The target is a bacterial HPr domain-containing protein. The binder is a minibinder of 87 residues with four helices.

Target sequence: MRKPSTKYCAKKTKSFKIVNNSGLHARAAAEFVKVAKKFPADIAVKKGALSVNGKSILAVLMLGAENGDTIEIEATGPKAEEALKHLEELIQAGFHE

Starting binder sequence: SKEKHKELFRLADELSKVFGEEYFVKVAERLGKILSSSKNPEIEKKFRKILEAMRKEFVRIHGSEEKFNEYLPKIYRFKELYKDYLQ

Computed backbone of the complex, before any changes:
């Protein structure tokens, strides 16, 4: 396979405020991961200095993001921008809660 | 600290593989709520209920209470680290 393009090596990063009352509890974390897993890009979720695997329900849950917290999502690889857009929609919809 | 956070997430990953991810996510959520909102005597009481449920689930999956007992130090360490992390 050919080496990835410069787009593949670039990180796409965006921050989002958590708007649902329960924050990234187990169901919300599961919904986050469900969306993240649809994309081949690597997804990292950050809160403060901590960065966790955005395709791990346990890691996302344990990050401890609450209503009003800001998280940063980094997507690297194929369809990274599309992944961020879908995750943004989910987060802004309050994980449909 | 950074080293304790790494140990916390490493222990979580290990325990998740042992108990199954779906089950351990529920354990972590329930424990997280207890550790962040309860006073010490209530924490220990509620944790013992979680621990008993974990013992039953481990025995259901792996068939060995003896092997569960070997994980007890890691389960208690996970509780300590998670409590510290949530402060």
């Amino acid at each position: 396979m050919r080496k990835p393009s410069t787009k593949y090596c670039a990180k796409k990063t965006k921050s989002f405020k958590i708007v649902n009352n329960s924050g990234l509890h187990a169901r919300a974390a599961a919904e986050f991961v469900k969306v993240a897993k649809k994309f081949p890009a690597d997804i990292a979720v950050k809160k403060g200095a901590l960065s966790v695997n955005g395709k791990s329900i346990l890691a996302v849950l344990m990050l401890g993001a609450e209503n009003g917290d800001t998280i940063e999502i980094e997507a690297t690889g194929p369809k990274a921008e599309e992944a961020l857009k879908h995750l943004e929609e989910l987060i802004q919809a309050g994980f449909h809660e | 600290s950074k080293e304790k956070h790494k140990e916390l997430f490493r222990l979580a990953d290990e325990l998740s593989k042992v108990f199954g991810e779906e089950y351990f996510v529920k354990v972590a959520e329930r424990l997280g709520k207890i550790l962040s909102s309860s006073k010490n005597p209530e924490i220990e009481k509620k944790f013992r209920k979680i621990l008993e449920a974990m013992r039953k689930e481990f025995v259901r999956i792996h068939g060995s209470e003896e092997k569960f007992n070997e994980y007890l130090p890691k389960i208690y360490r996970f509780k300590e680290l998670y409590k510290d992390y949530l402060q």

The site is a largely nonpolar patch, where the target's helices present Ala26, Ile57, Leu58, Ala59, Leu61, Met62 and Leu63 beside the strand residues Leu50 and Val52. All structures and binding outcomes described here come from computation, not experiment. Each candidate is built from and compared with the reference, the best design so far, which is initially the starting binder. Substitutions always refer to the binder.

## Candidate 1

Ser16→Trp in helix 1, with Phe78→Val and Tyr85→Trp in helix 4, is predicted to be highly damaging. In the reference, Ser16 grazes target Leu58, Phe78 rests against Met62, and Tyr85 contacts Leu50 while hydrogen-bonding to the Leu63 backbone. The candidate cannot be placed reliably on the target, so added bulk and a lost hydroxyl are only possible explanations.

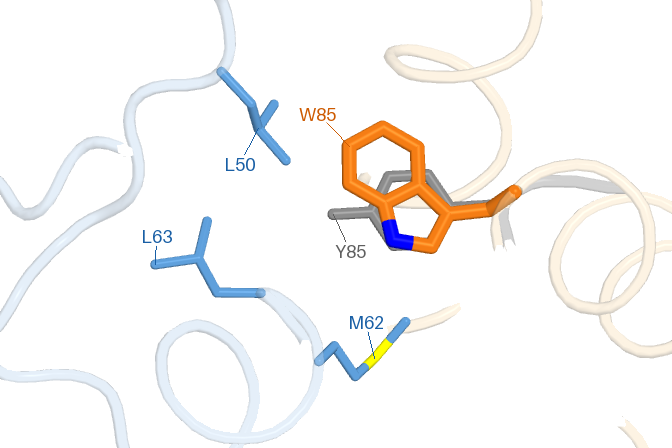
Tyr85→Trp is overlaid on the reference pose near Leu50, Met62 and Leu63, with the old side chain gray, the new one orange and target residues blue. Throughout, dashed lines are the polar contacts of just the one model drawn; the text counts only contacts that most of the models share.

## Candidate 2

Glu21→Asn in helix 2 and Tyr82→Met in helix 4 are together predicted to destabilize the complex severely. Glu21 lightly touches target Ser56, Ile57 and Leu58, and Tyr82 lies against Met62. Asparagine has less reach and methionine lacks a broad ring, but with no dependable binding geometry, neither explanation can be checked.

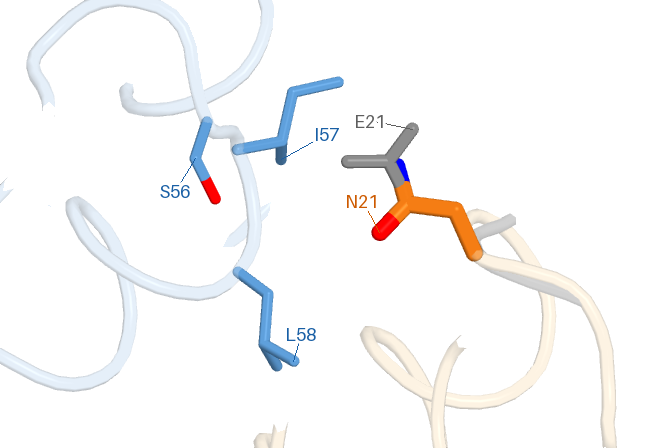
Glu21→Asn is overlaid on the reference pose beside target Ser56, Ile57 and Leu58.

## Candidate 3

Pairing Glu29→Lys in helix 2 with Tyr85→Leu is predicted to be very harmful. Glu29 contacts target Ala26 and Leu61 and hydrogen-bonds to the Ala26 backbone. Lysine reverses its charge, while leucine cannot supply the hydrogen bond of Tyr85. Both backbone anchors may therefore fail, although the new arrangement is uncertain.

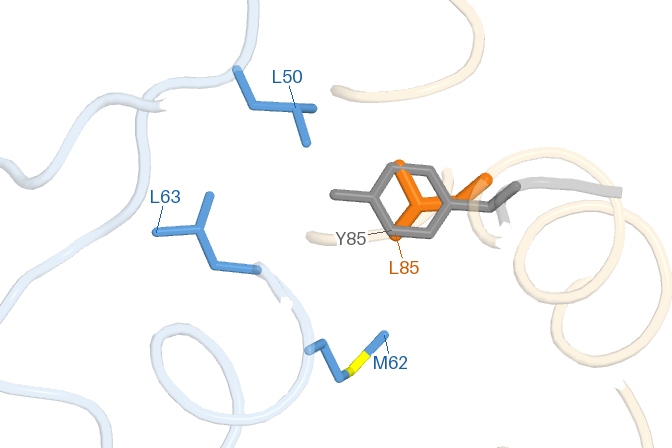
Tyr85→Leu is shown with target Leu50, Met62 and Leu63.

## Candidate 4

Leu8→Met and Ala12→Pro in helix 1, plus Glu21→Gln, are predicted to destabilize the complex greatly. Leu8 and Ala12 both meet target Met62, and Ala12 also meets Leu58. No trustworthy model of the new complex emerges. Proline is a natural suspect because it interrupts helical hydrogen bonding, but its effect is not isolated.

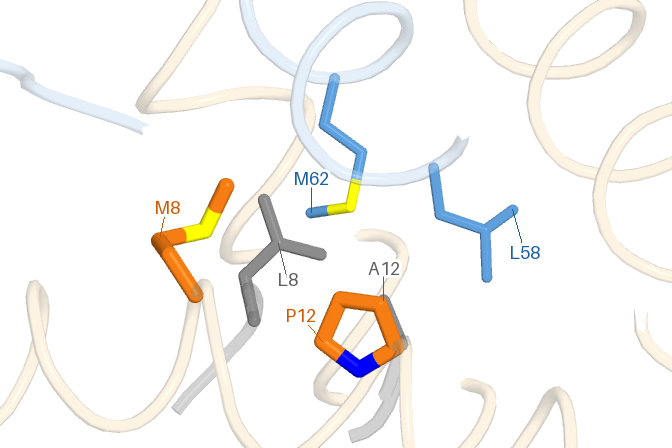
Ala12→Pro and Leu8→Met are shown with target Leu58 and Met62.

## Candidate 5

The combination of Glu21→Ile and Tyr85→Trp is predicted to be severely damaging. Isoleucine puts a branched hydrocarbon near the target's polar Ser56, and tryptophan replaces the hydroxyl-bearing ring beside Leu63 with a larger one. Either could fit poorly, but the binder's position is too uncertain to tell.

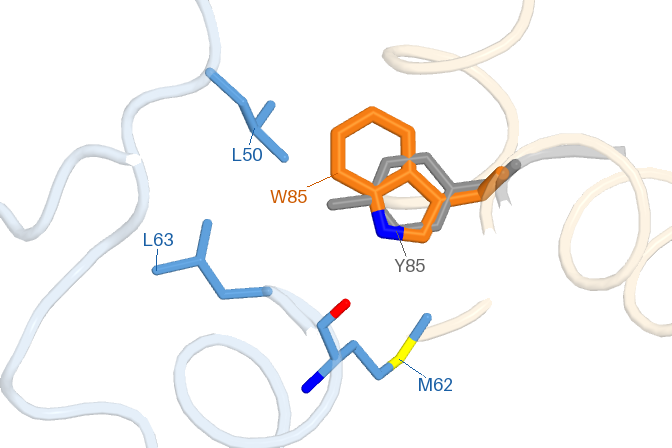
Tyr85→Trp is superimposed on the reference pose near target Leu50, Met62 and Leu63.

## Candidate 6

Leu8→Arg and Phe9→Lys in helix 1, with Tyr85→Phe, are predicted to be highly harmful. In the reference, Phe9 spans target Leu50, Val52, Ala59 and Met62, with Leu8 beside it on Met62. The candidate finds no convincing placement, plausibly because burying two positive charges against nonpolar side chains is costly.

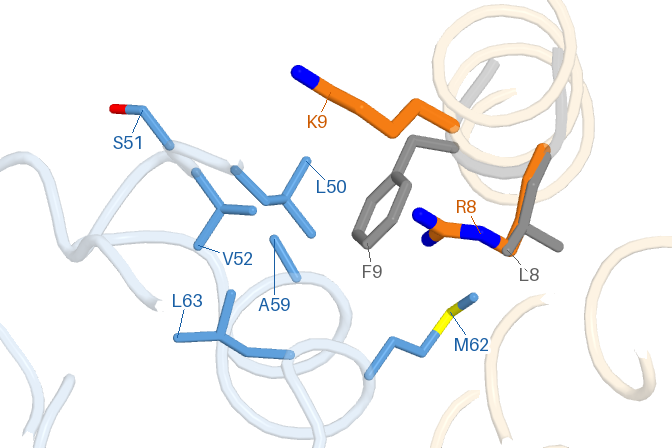
Phe9→Lys and Leu8→Arg are overlaid on the reference pose with target Leu50, Ser51, Val52, Ala59, Met62 and Leu63.

## Candidate 7

His5→Ala in helix 1 and Leu35→Phe in helix 2 are predicted to be helpful. His5 has no steady target contact, whereas Ala5 just reaches Leu50. Position 35 makes no lasting contact in either form, and binder Ala12 loses its contact with Leu58. These changes hardly explain the gain, which may arise within the binder, since alanine favors helices. This candidate becomes the reference.

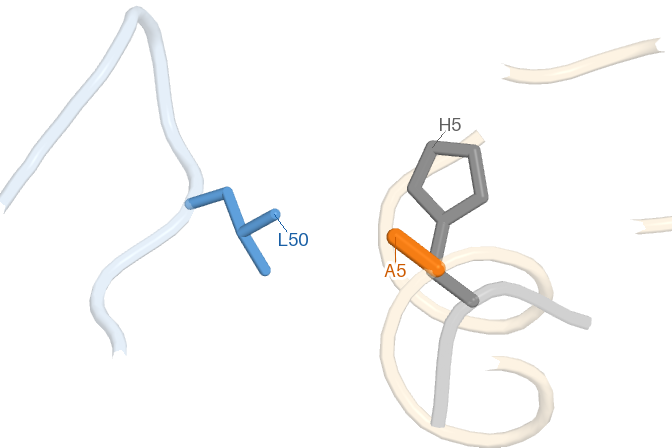
His5→Ala is shown beside target Leu50.

## Candidate 8

Glu29→Leu with Tyr82→Arg is predicted to destabilize the complex strongly. Leu29 contacts target Ala26 and Leu61 but gives up the backbone hydrogen bond, and Arg82 only brushes Met62. Binder Lys2 and Ala5 settle against Ala49 and Leu50, while Val25 leaves Ile57. Losing an aromatic cover for Met62 may outweigh the added contacts, and the reference stands.

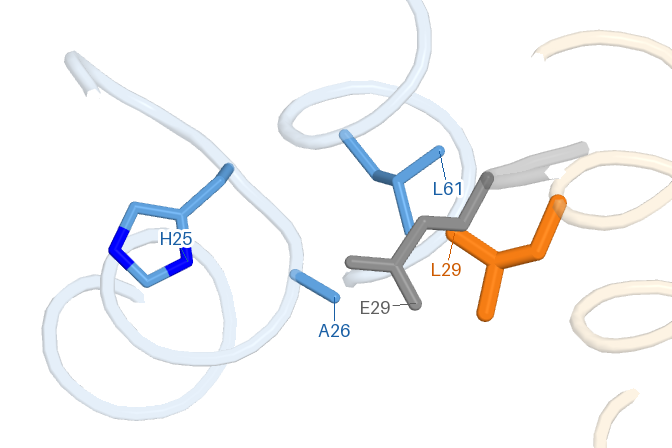
Glu29→Leu is shown with target His25, Ala26 and Leu61.

## Candidate 9

Lys2→Glu and Ala5→Lys in helix 1, with Arg55→Glu in helix 3, are predicted to be very damaging. Position 2 still grazes target Ala49, Lys5 loses the faint Leu50 contact, and position 55 still has no steady partner on the target. The contacts do not account for so large a penalty, though altered charge might contribute.

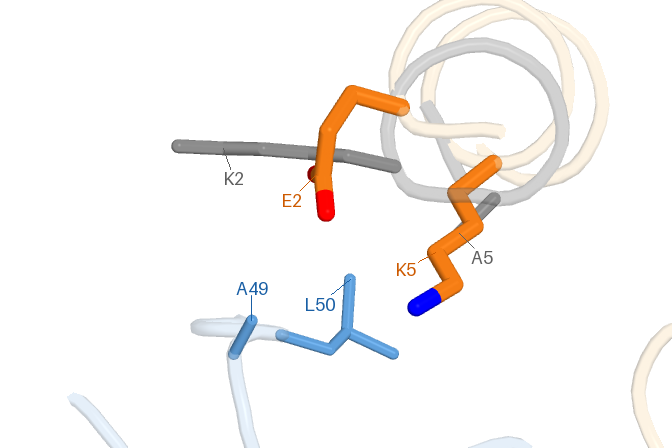
Lys2→Glu and Ala5→Lys are shown near target Ala49 and Leu50.

## Candidate 10

Ser36→Lys in helix 2 and Glu65→Asp in a loop are predicted to stabilize the complex. Ser36 scarcely reaches target Glu66, but the longer, positive lysine forms a salt bridge with it. Position 65 has no persistent target contact before or after. The bridge is a plausible source of the gain, though not separately tested, and both substitutions enter the reference.

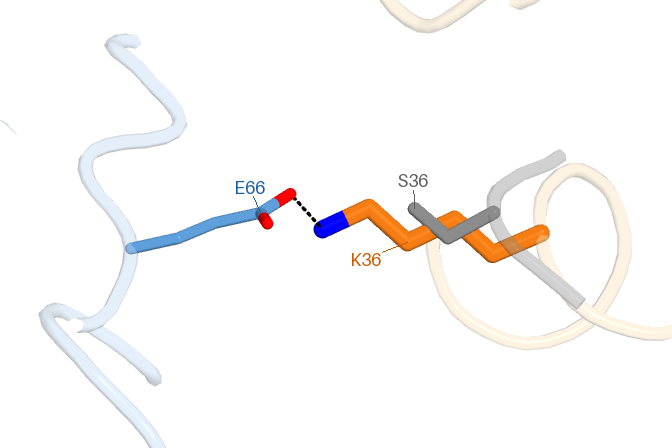
Ser36→Lys is shown with target Glu66.

## Candidate 11

Lys2→Leu, together with Phe24→Met and Ala28→Val in helix 2, is predicted to be advantageous. Leu2 makes firmer contact with target Ala49, and Met24 keeps the Leu58 contact. Where Ala28 meets only Met62, the slightly larger valine reaches Leu58, Leu61 and Met62. Binder Glu21 also closes in on Ser56 and Ile57, hydrogen-bonding to Ser56.

The Glu29 hydrogen bond and the Lys36 salt bridge both disappear, which suggests that a closer fit at the center can compensate for them. All three substitutions are carried forward.

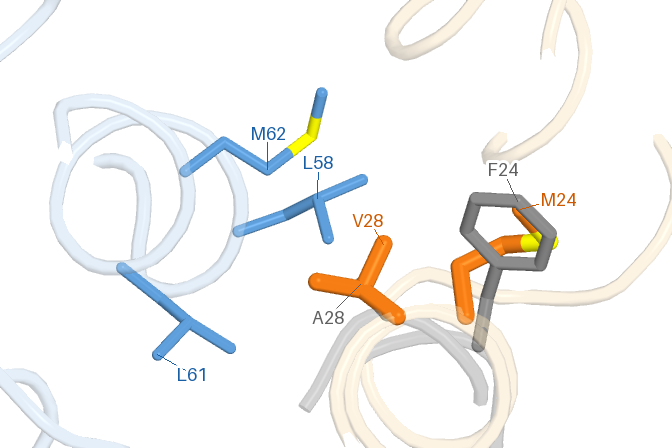
Ala28→Val and Phe24→Met are shown with target Leu58, Leu61 and Met62.

## Candidate 12

Leu2→Gln with Tyr85→Phe is predicted to be harmful. Gln2 retains target Ala49, but binder Ala5 loses Leu50. Phe85 stays against Leu50 while losing both the contact with Leu63 and the hydrogen bond to its backbone. Phenylalanine differs from tyrosine only by the hydroxyl, so that group probably matters, although position 2 may share the cost.

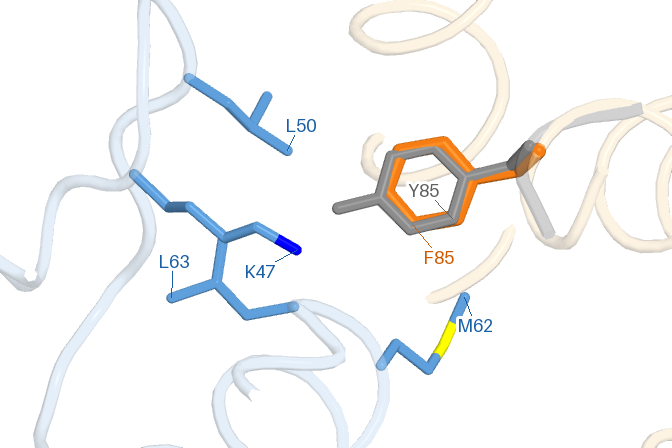
Tyr85→Phe is shown with target Lys47, Leu50, Met62 and Leu63.

## Candidate 13

Leu2→Phe and Val28→Trp are predicted to destabilize the complex markedly. Phe2 adds target Leu50 to its Ala49 contact, and binder Tyr85 gains a hydrogen bond to the Met62 backbone. However, Trp28 keeps only Leu61 and Met62, while binder Met24, Val25 and Phe78 lose Leu58, Ile57 and Met62, respectively. Tryptophan may be large enough to wedge its neighbors off the surface.

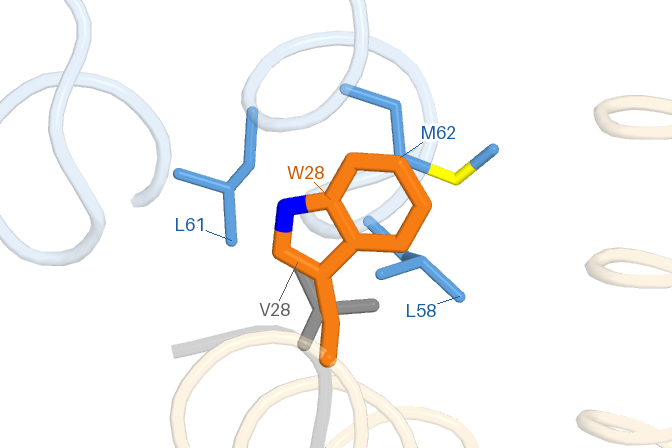
Val28→Trp is shown with target Leu58, Leu61 and Met62.

## Candidate 14

The set Leu2→Glu, Met24→Phe and Glu29→Ile is predicted to be damaging. Positions 2 and 24 keep target Ala49 and Leu58, and Ile29 adds Leu61 to its Ala26 contact. Yet binder Glu21 loses its hydrogen bonds to Ser56 and the Leu58 backbone. Extra nonpolar contact apparently does not repay the loss of these polar links.

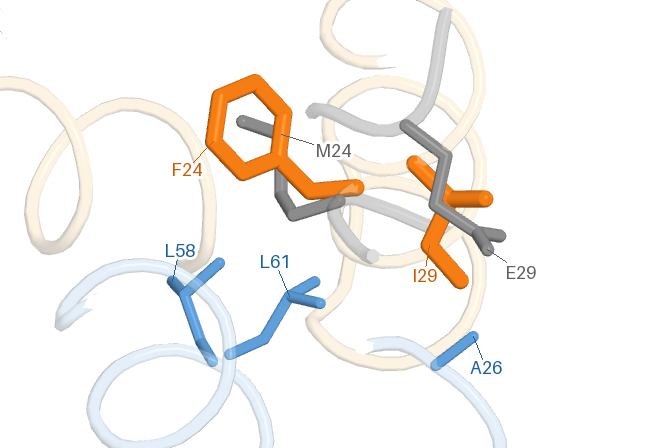
Glu29→Ile and Met24→Phe are shown with target Ala26, Leu58 and Leu61.

## Candidate 15

Together, Phe9→Leu and Tyr85→Leu are predicted to be severely harmful. Leu9 retains only target Ala59, giving up Leu50, Val52 and Met62, and Leu85 has no steady target contact. Binder Glu21 also loosens its hold on Ser56, Ile57 and the Leu58 backbone. Nonpolar character alone seems insufficient without the reach of the rings.

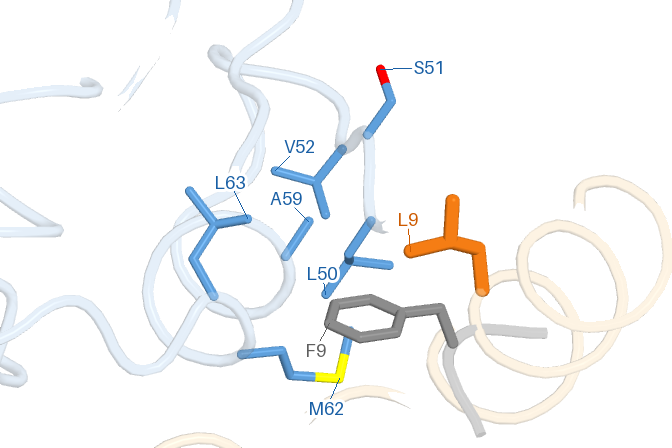
Phe9→Leu is shown with target Leu50, Ser51, Val52, Ala59, Met62 and Leu63.

## Candidate 16

Ser16→Phe with Phe78→Leu is predicted to be highly damaging. Despite its size, Phe16 only skims target Leu58, as serine does, while Leu78 largely withdraws from Met62. Binder Glu21 again loses both hydrogen bonds. The pair appears to move bulk from a useful position to an unproductive one.

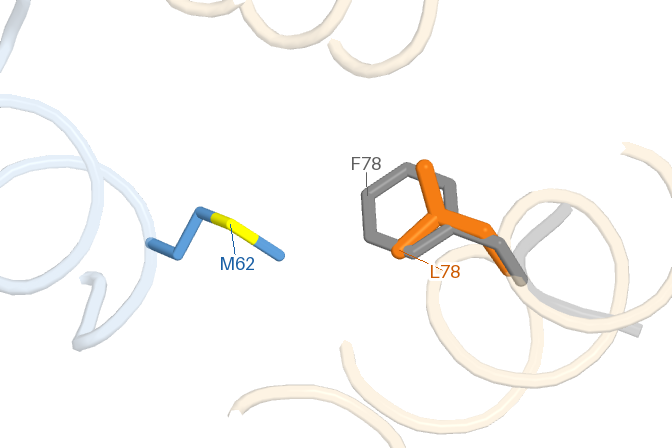
Phe78→Leu is shown beside target Met62.

## The resulting design

Candidate 11 is the best design overall. It carries Lys2→Leu, His5→Ala, Phe24→Met, Ala28→Val, Leu35→Phe, Ser36→Lys and Glu65→Asp. Its interface is modelled with confidence, and it is predicted to bind far better than the starting binder.

Final binder sequence: SLEKAKELFRLADELSKVFGEEYMVKVVERLGKIFKSSKNPEIEKKFRKILEAMRKEFVRIHGSDEKFNEYLPKIYRFKELYKDYLQ

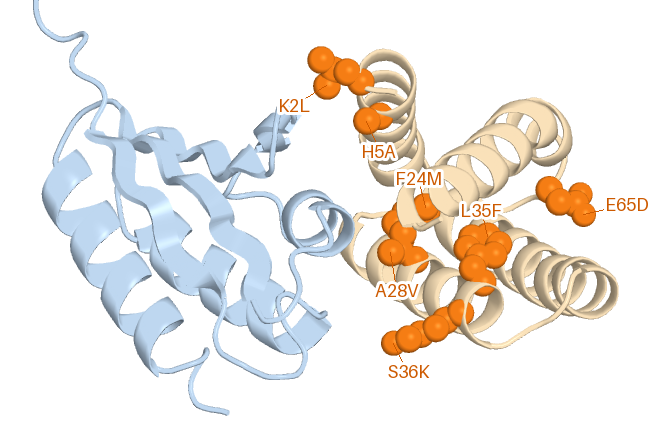
The final complex shows the target in pale blue and the binder in pale orange, with side chains that differ from the start as orange spheres.

## What the target asks of a binder

The predictions favor a close nonpolar enclosure of target Met62, formed by binder Leu8, Phe9, Ala12, Val28, Phe78 and Tyr82. Aromatic rings are preferred at 9, 78 and 82, with Phe9 also covering the target's strand. Moderate side chains at binder positions 24, 25 and 28 suit target Ile57, Leu58 and Leu61, while Leu2 and a small Ala5 suit Ala49 and Leu50.

At the margins, the favored polar groups are binder Glu21, bonding to Ser56 and the Leu58 backbone, and Tyr85, bonding to the Leu63 backbone. Glu29, beside target Ala26, also fares better than its replacements.

The predictions discourage charges against the nonpolar center, proline within helix 1, large rings at 16 or 28, smaller replacements for the interface aromatics, and loss of the Tyr85 hydroxyl. Because every candidate combines substitutions, these preferences for individual positions remain inferences.